# Side-chain edits in a minibinder against a Spiroplasma Asp23/Gls24 protein

The target was an Asp23/Gls24 family envelope stress response protein from Spiroplasma.

Target sequence: MEKDIIDTIKNTIYTIPGISSLANYTVDSYDISTDDVLKAVEISKFENIYKVKLHLVLINGVNIKDVLIEAQSRLKYELERNYSFKVNFIIDVVVDDLN

Starting binder sequence: MSFEEIIEALLEAIDELSPEELIEVFKEADEKSGHQIFYLLMIQYEAVAEALGEYATEEEIEEEFKRTLREQLRRALRRWRERQRRRRQ

Every structure and outcome described here was computed rather than measured.

## Helix 3 and the target strand around Val94

The first trial combined the binder edits L40I and Q44N and was predicted to be deleterious. In helix 3 of the starting design, Leu40 had grazed target Val95 and Leu98, while Gln44 had rested on target Val94. The variant could not be placed reliably, so no new contacts explained the result. The starting design remained the reference, meaning the best design so far, on which each trial was built.

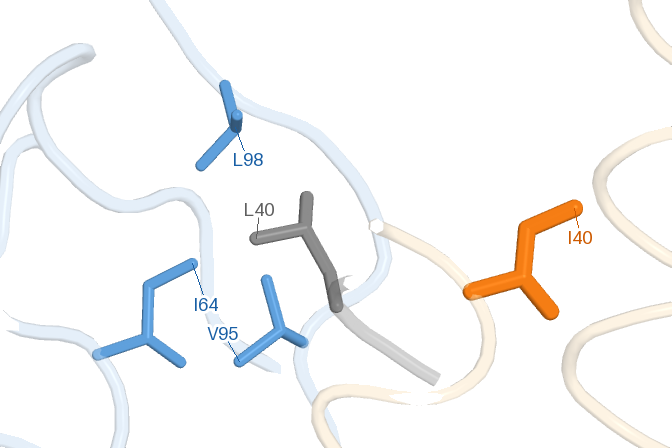
L40I overlaid on the reference pose near target Ile64, Val95 and Leu98, with the old side chain gray, the new one orange and target residues blue. These views use one predicted model apiece and draw its polar contacts as dashes; the discussion ignores those that don't recur across predictions.

A51H with E82H was predicted to be harmful and was discarded. Binder Ala51 had sat just within reach of target Gln72, Ile90 and Ile91, and binder Glu82, in helix 4, had skimmed the target's Asp28 to Tyr30 loop. The variant's position was uncertain, but histidine may have needed more room than position 51 offered.

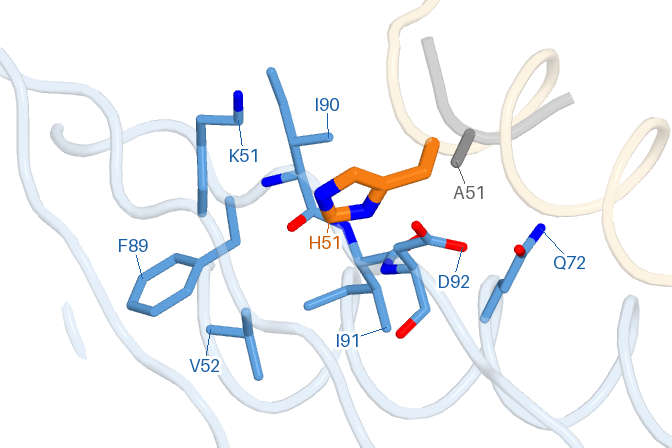
A51H overlaid on the reference pose near target Gln72, Ile90, Ile91 and Asp92.

The pair Q36K and Q44Y was predicted to be beneficial and became the reference. Binder Tyr44 lay against target Val94 as glutamine had, perhaps covering it better with its ring, while position 36 made no lasting contact before or after. Farther away, binder Arg79 gained hydrogen bonds to the backbone of target Ser29 and Tyr30 and a salt bridge to target Asp97. Neither edit could be credited alone.

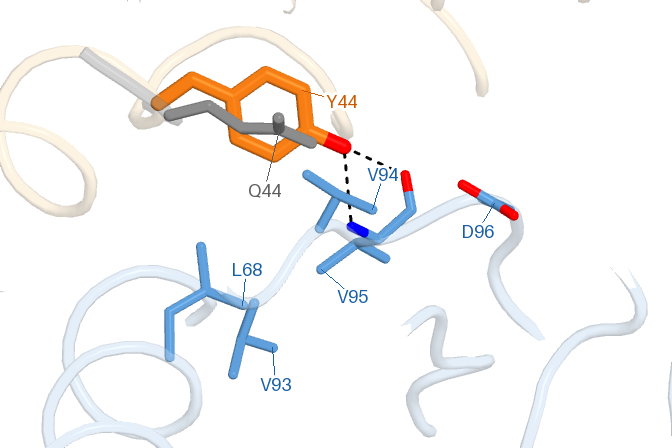
Q44Y beside target Leu68, Val93, Val94 and Val95.

Together, K36D, E46M and R75E were predicted to be strongly deleterious and were dropped. Binder Lys36 had been free, but Glu46 had paired with target Lys65. Binder Arg75 had formed salt bridges with target Asp28 and Asp96, leaned on target Tyr25 and hydrogen-bonded to the target backbone at Asn24 and Val27. No dependable complex emerged, plausibly because methionine could not keep the ion pair and glutamate would repel the aspartates.

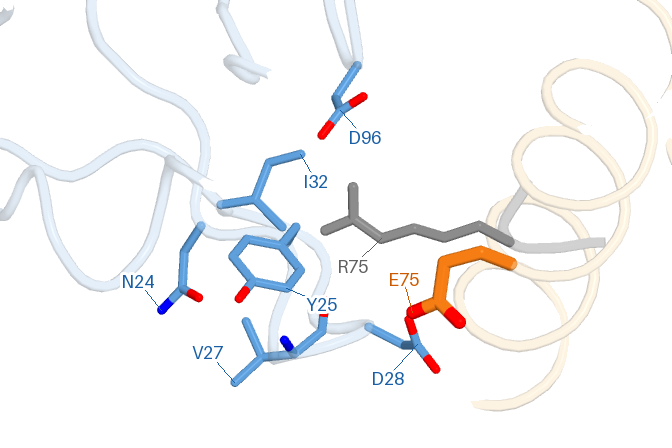
R75E overlaid on the reference pose near target Tyr25, Asp28 and Asp96.

K36G with A51F was predicted to be very harmful, and the reference stood. Binder Lys36 had no steady partner to lose, although glycine tends to destabilize helices. Binder Ala51 had only brushed target Gln72 and the strand from Ile90 to Asp92. The variant had no well-defined placement, which suggested that such light contact need not mean there is space for a ring.

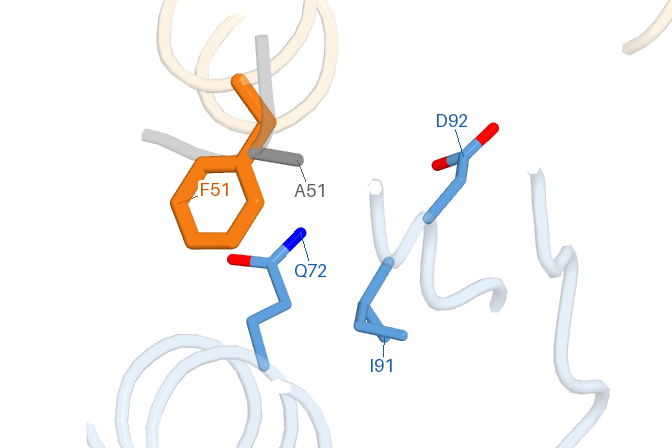
A51F beside target Gln72, Ile91 and Asp92.

When L40I was paired with T57S, the result was predicted to be helpful, and both edits were carried forward. Binder Leu40 had by now settled against target Val95, Asp97 and Leu98, and isoleucine kept the nonpolar partners, Val95 and Leu98. Binder position 57, in a loop, engaged the target in neither form. An aliphatic side chain suits this hydrophobic patch, but the contacts did not clearly explain the gain.

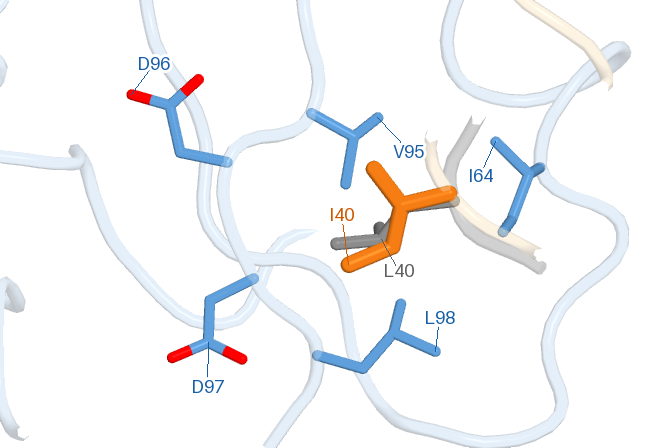
L40I beside target Val95, Asp97 and Leu98.

## The strand and its neighboring acidic loops

The combination of Y39F, Y44S and R75T was predicted to be strongly deleterious and was not kept. In the reference, binder Tyr39 touched target Ile64, while Tyr44 covered target Asp92 and Val94 and hydrogen-bonded to the former. The variant's binding mode was unresolved. Serine would offer much less surface, and threonine lacks the reach and charge with which binder Arg75 had joined target Asp28 and Asp96.

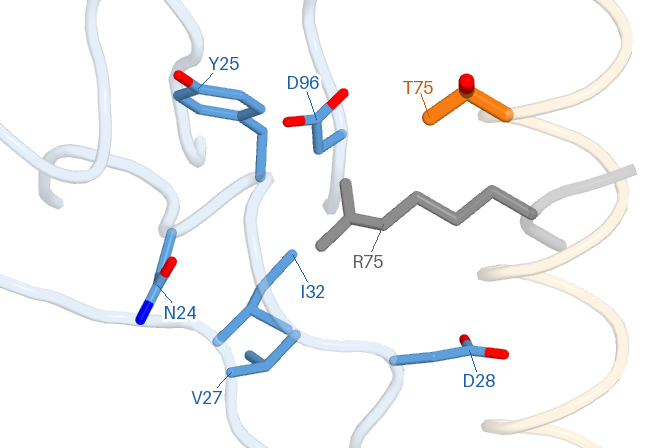
R75T beside target Tyr25, Asp28 and Asp96.

I40Y and A51R were jointly predicted to be very harmful and were set aside. Binder Ile40 had fitted against target Val95 and Leu98, and Ala51 against target Asp92. Arginine might in principle have paired with that aspartate, but no credible arrangement was found. Crowding at one or both positions was a reasonable inference.

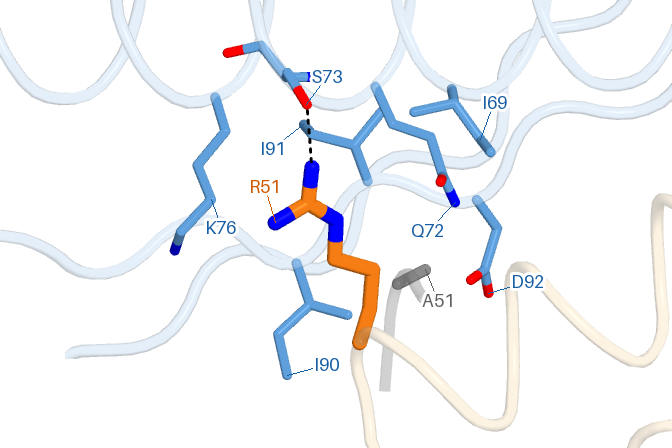
A51R beside target Gln72, Lys76, Ile90 and Asp92.

A variant carrying E54W and R79N was predicted to be highly deleterious and was rejected. Binder Glu54, in a loop, had no regular partner. Binder Arg79 had lain across target Asp28 and Ile32, bonded to the target backbone at Ser29, Tyr30 and Asp96, and paired with target Asp97. The new complex was uncertain, but a short, neutral asparagine probably could not span these loops.

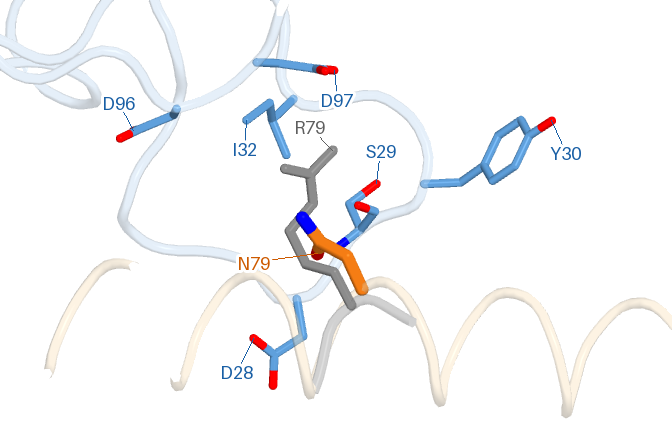
R79N beside target Asp28, Ser29, Tyr30, Asp96 and Asp97.

In helix 4, E71V with Q72F was predicted to be very harmful, leaving the reference unchanged. Binder Glu71 had made only marginal contact with target Lys53, whereas Gln72 had hydrogen-bonded to target Asp96 and the backbone of target Val95. Phenylalanine has no side-chain group for such bonds, which may explain why the variant could not be positioned with confidence.

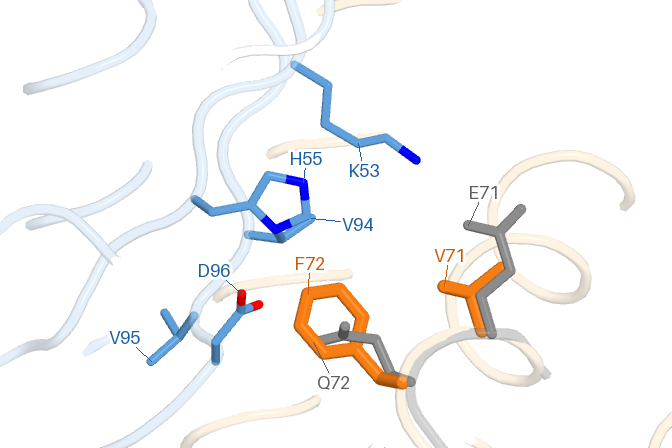
Q72F and E71V overlaid on the reference pose near target Lys53, Val95 and Asp96.

## Helix 3 and the target helix around Ile69

The adjacent edits A49V and E50I were predicted to be strongly beneficial and gave a new reference. Binder Ile50 met target Ile69, as glutamate had, but presumably made a better partner for that hydrophobic side chain, since covering it carries no cost of desolvating a charge. Binder position 49 stayed out of contact, though its contribution was not tested separately. Binder Lys36 also gained a salt bridge to target Asp97, settled against target Leu98 and hydrogen-bonded to its backbone.

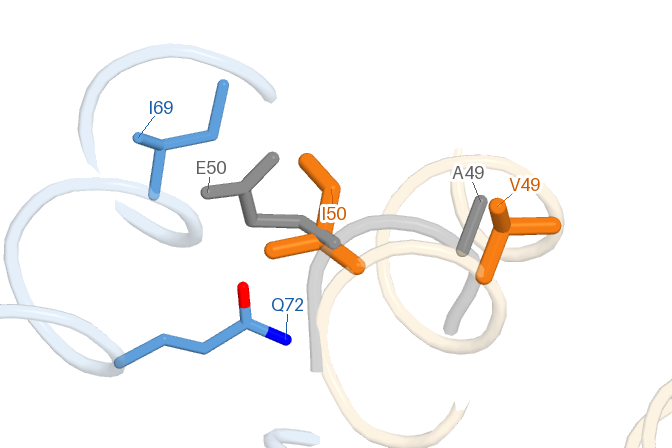
E50I and A49V near target Ile69 and Gln72.

I50K, L52M and R78A were predicted to be deleterious as a set and were not retained. Binder Lys50 still touched target Ile69 and added a hydrogen bond to target Ser73, but Met52 largely lost leucine's contact with target Ile90. Binder Ala78 stayed against target Asp28 without arginine's salt bridge, and binder Arg74 formed one instead. Binder Lys36 lost its polar bonds, and Ile40 a contact with target Asp97. The new interactions apparently did not offset these losses.

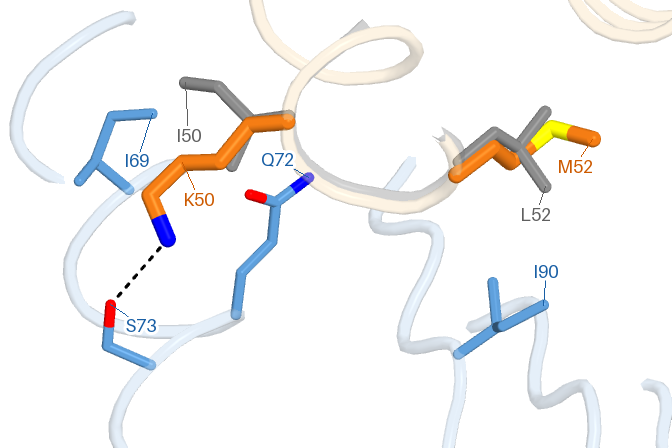
I50K and L52M beside target Ile69, Ser73 and Ile90.

The trial of I23V, Y44N and E46I was predicted to be helpful, and all three edits entered the reference. Binder Asn44 gave up tyrosine's contacts with target Asp92, kept target Val94, and both touched target Val95 and hydrogen-bonded to its backbone. Binder Ile46 lost the salt bridge to target Lys65 and only grazed target Leu68, while position 23 remained outside the interface.

The neighboring contacts shifted too. Binder Ile43 left target Lys65 for Val95 and Leu98, and binder Ile50 reached target Leu68, although binder Lys36 and Tyr39 no longer rested on target Leu98 and Ile64, respectively. Helix 3 may have seated better along the strand. Because Ile40 with Asn44 had been predicted to be deleterious in the first trial, their value seemed to depend on the surrounding sequence.

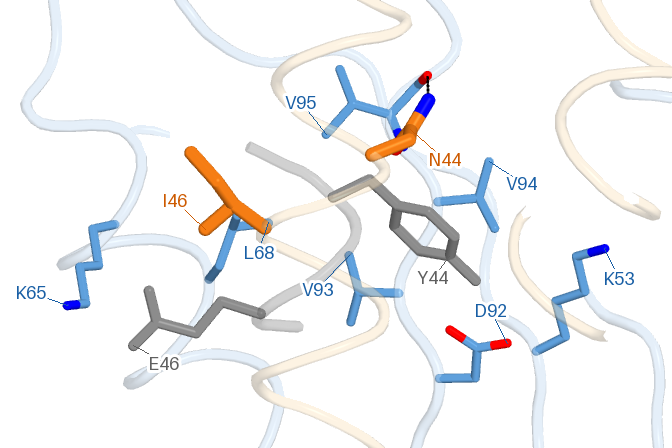
Y44N and E46I beside target Lys65, Leu68, Asp92, Val94 and Val95.

## The center of the interface and its margins

N44L, A51V and R79A were together predicted to be severely deleterious and were abandoned. Leucine could not reproduce the bond from binder Asn44 to the backbone of target Val95, and valine added bulk where binder Ala51 met target Asp92. Alanine removed the side chain with which binder Arg79 had bonded to the target backbone at Asp28 and Ser29. With no trustworthy model of the complex, any of these could have been responsible.

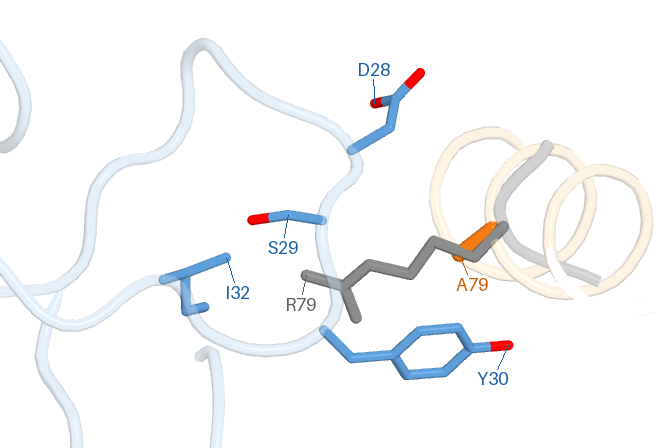
R79A overlaid on the reference pose near target Asp28, Ser29, Tyr30 and Ile32.

I7V with E63A was predicted to be neutral, so the reference was kept. Neither binder position 7, in helix 1, nor position 63, in helix 4, made persistent contact with the target before or after editing, which was consistent with the lack of effect.

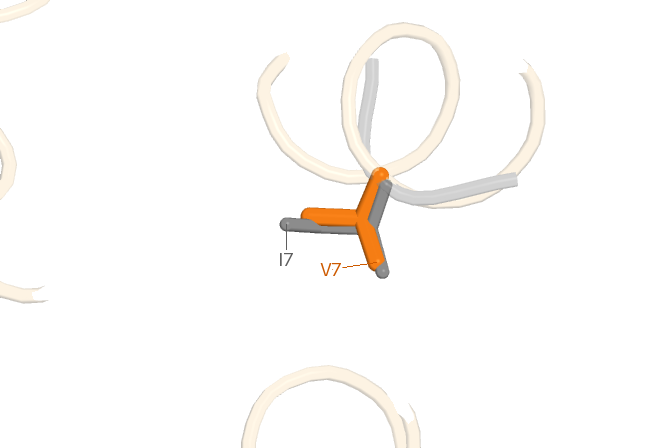
I7V, with no target residue near enough to be drawn.

The edits V48D, T68V and R75Y were predicted to be very harmful and went no further. Binder Val48 had just reached target Asp92, so aspartate would bring like charges together. Binder Thr68 had touched target Val94 and hydrogen-bonded to target Lys53, a bond that valine's side chain cannot form. Binder Arg75 had lain on target Asp28 and formed a salt bridge with target Asp96, which tyrosine could not replace. The variant's placement was doubtful, so these explanations remained inferences.

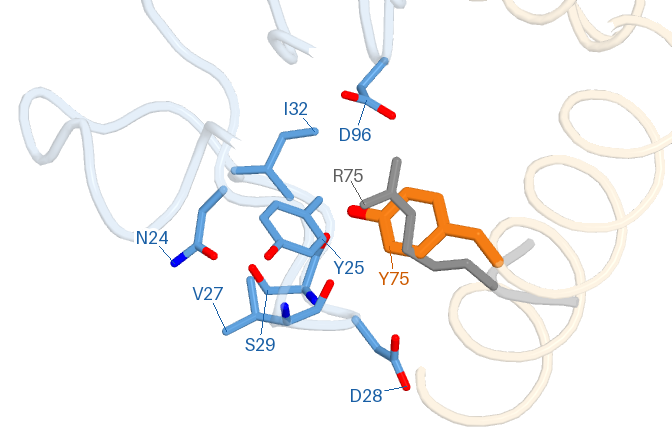
R75Y overlaid on the reference pose near target Tyr25, Asp28 and Asp96.

Introducing A47R and E64R was predicted to be strongly deleterious, and neither edit was adopted. Binder Ala47 had been tucked against target Leu68, where arginine may not have fitted. Reversing the charge of binder Glu64 could have eased its repulsion from target Asp92, but would also have turned its salt bridge with target Lys53 into a repulsion. No reliable structure was available to distinguish these effects.

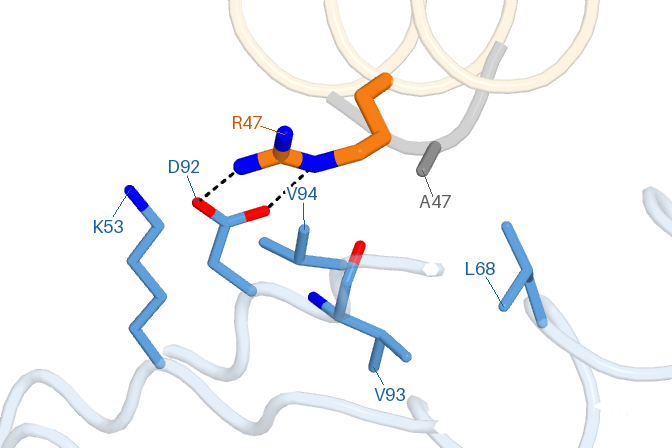
A47R beside target Lys53, Leu68, Asp92 and Val94.

N44D with E64Q was predicted to be very harmful and was discarded. Both edits nearly preserved shape while changing charge, yet the variant had no clear binding mode. Aspartate cannot donate a side-chain hydrogen bond as binder Asn44 probably did to the backbone of target Val95, and glutamine would forfeit the salt bridge from binder Glu64 to target Lys53.

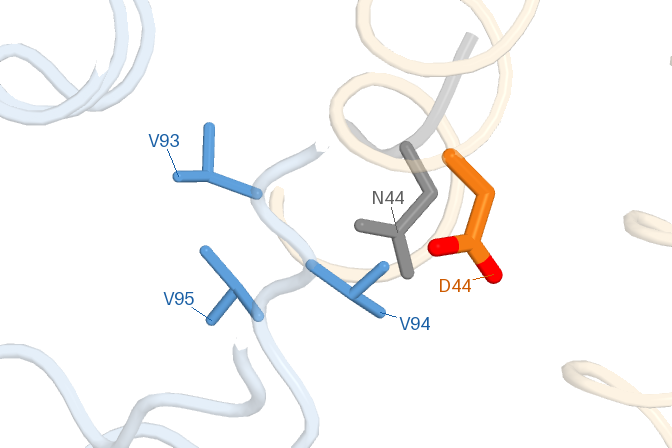
N44D beside target Val93, Val94 and Val95.

In combination, I43E, N44Q and E71N were predicted to be highly deleterious, and the reference remained. Binder Glu43 touched target Ile64 and Lys65 but lost isoleucine's hold on target Val95 and Leu98. Binder Gln44 bonded to the target backbone at Val93 and Val95 without asparagine's packing. Binder Asn71 shed both a repulsion from target Glu42 and a salt bridge to target Lys53.

Elsewhere, binder Tyr39, Ile46 and Ala47 gained contacts on the target helix, while binder Ile50 left target Leu68, and binder Thr68 and Arg79 lost hydrogen bonds to target Lys53 and the Asp28 backbone, respectively. Placing a charge in the hydrophobic patch may have contributed to this shift.

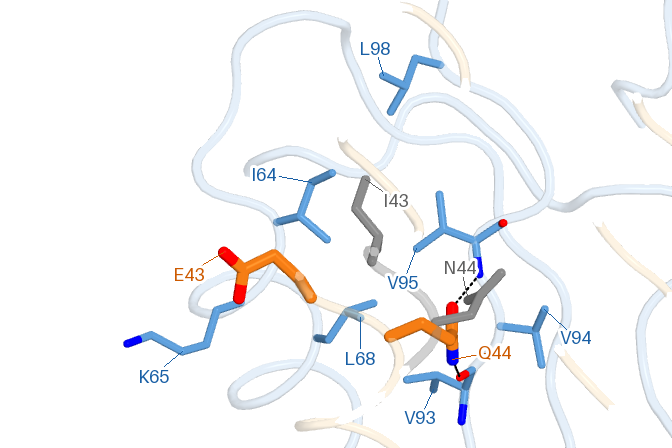
I43E and N44Q beside target Ile64, Lys65, Val93, Val95 and Leu98.

## The interface as a whole

The best design overall came from the thirteenth trial. It carried I23V, Q36K, L40I, Q44N, E46I, A49V, E50I and T57S, which together were predicted to be strongly beneficial relative to the start, and its interface was modelled with confidence.

Final binder sequence: MSFEEIIEALLEAIDELSPEELVEVFKEADEKSGHKIFYILMINYIAVVIALGEYASEEEIEEEFKRTLREQLRRALRRWRERQRRRRQ

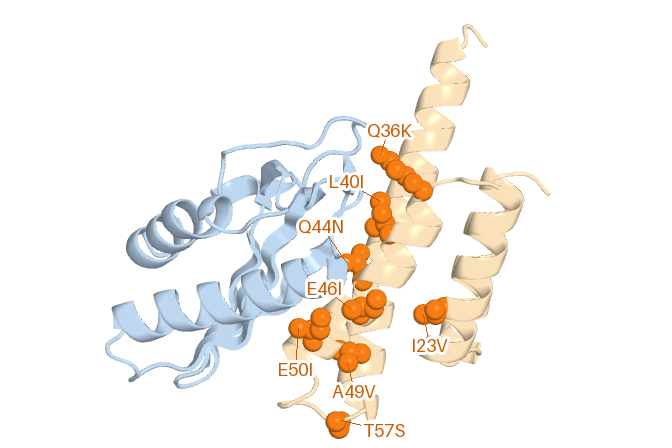
The whole final complex, with the target pale blue, the binder pale orange and side chains that differ from the start as orange spheres.

The predictions favored a largely nonpolar face on binder helix 3, with aliphatic side chains at positions 40 and 43 over target Val95 and Leu98, and at position 50 over target Leu68 and Ile69. They favored small residues at binder positions 47 and 51, and accommodated Lys36 beside target Asp97. Binder position 44 depended on context: tyrosine and asparagine each appeared in improved designs, where they could combine packing on target Val94 with a hydrogen bond to the strand.

On binder helix 4, the predictions favored polar and charged side chains. Binder Glu64, Thr68 and Glu71 surrounded target Lys53, binder Gln72 bonded to target Val95 and Asp96, and binder Arg75, Arg78 and Arg79 supplied length and positive charge for the target loops bearing Asp28 and Asp96.

Because edits always came in groups, the cautions for single positions were inferences. The predictions argued against bulk at binder positions 47 and 51, charge at 43 and 50, an acid at 44, loss of the hydrogen-bonding groups at 68 and 72, and removal of the arginines facing the target's acidic loops.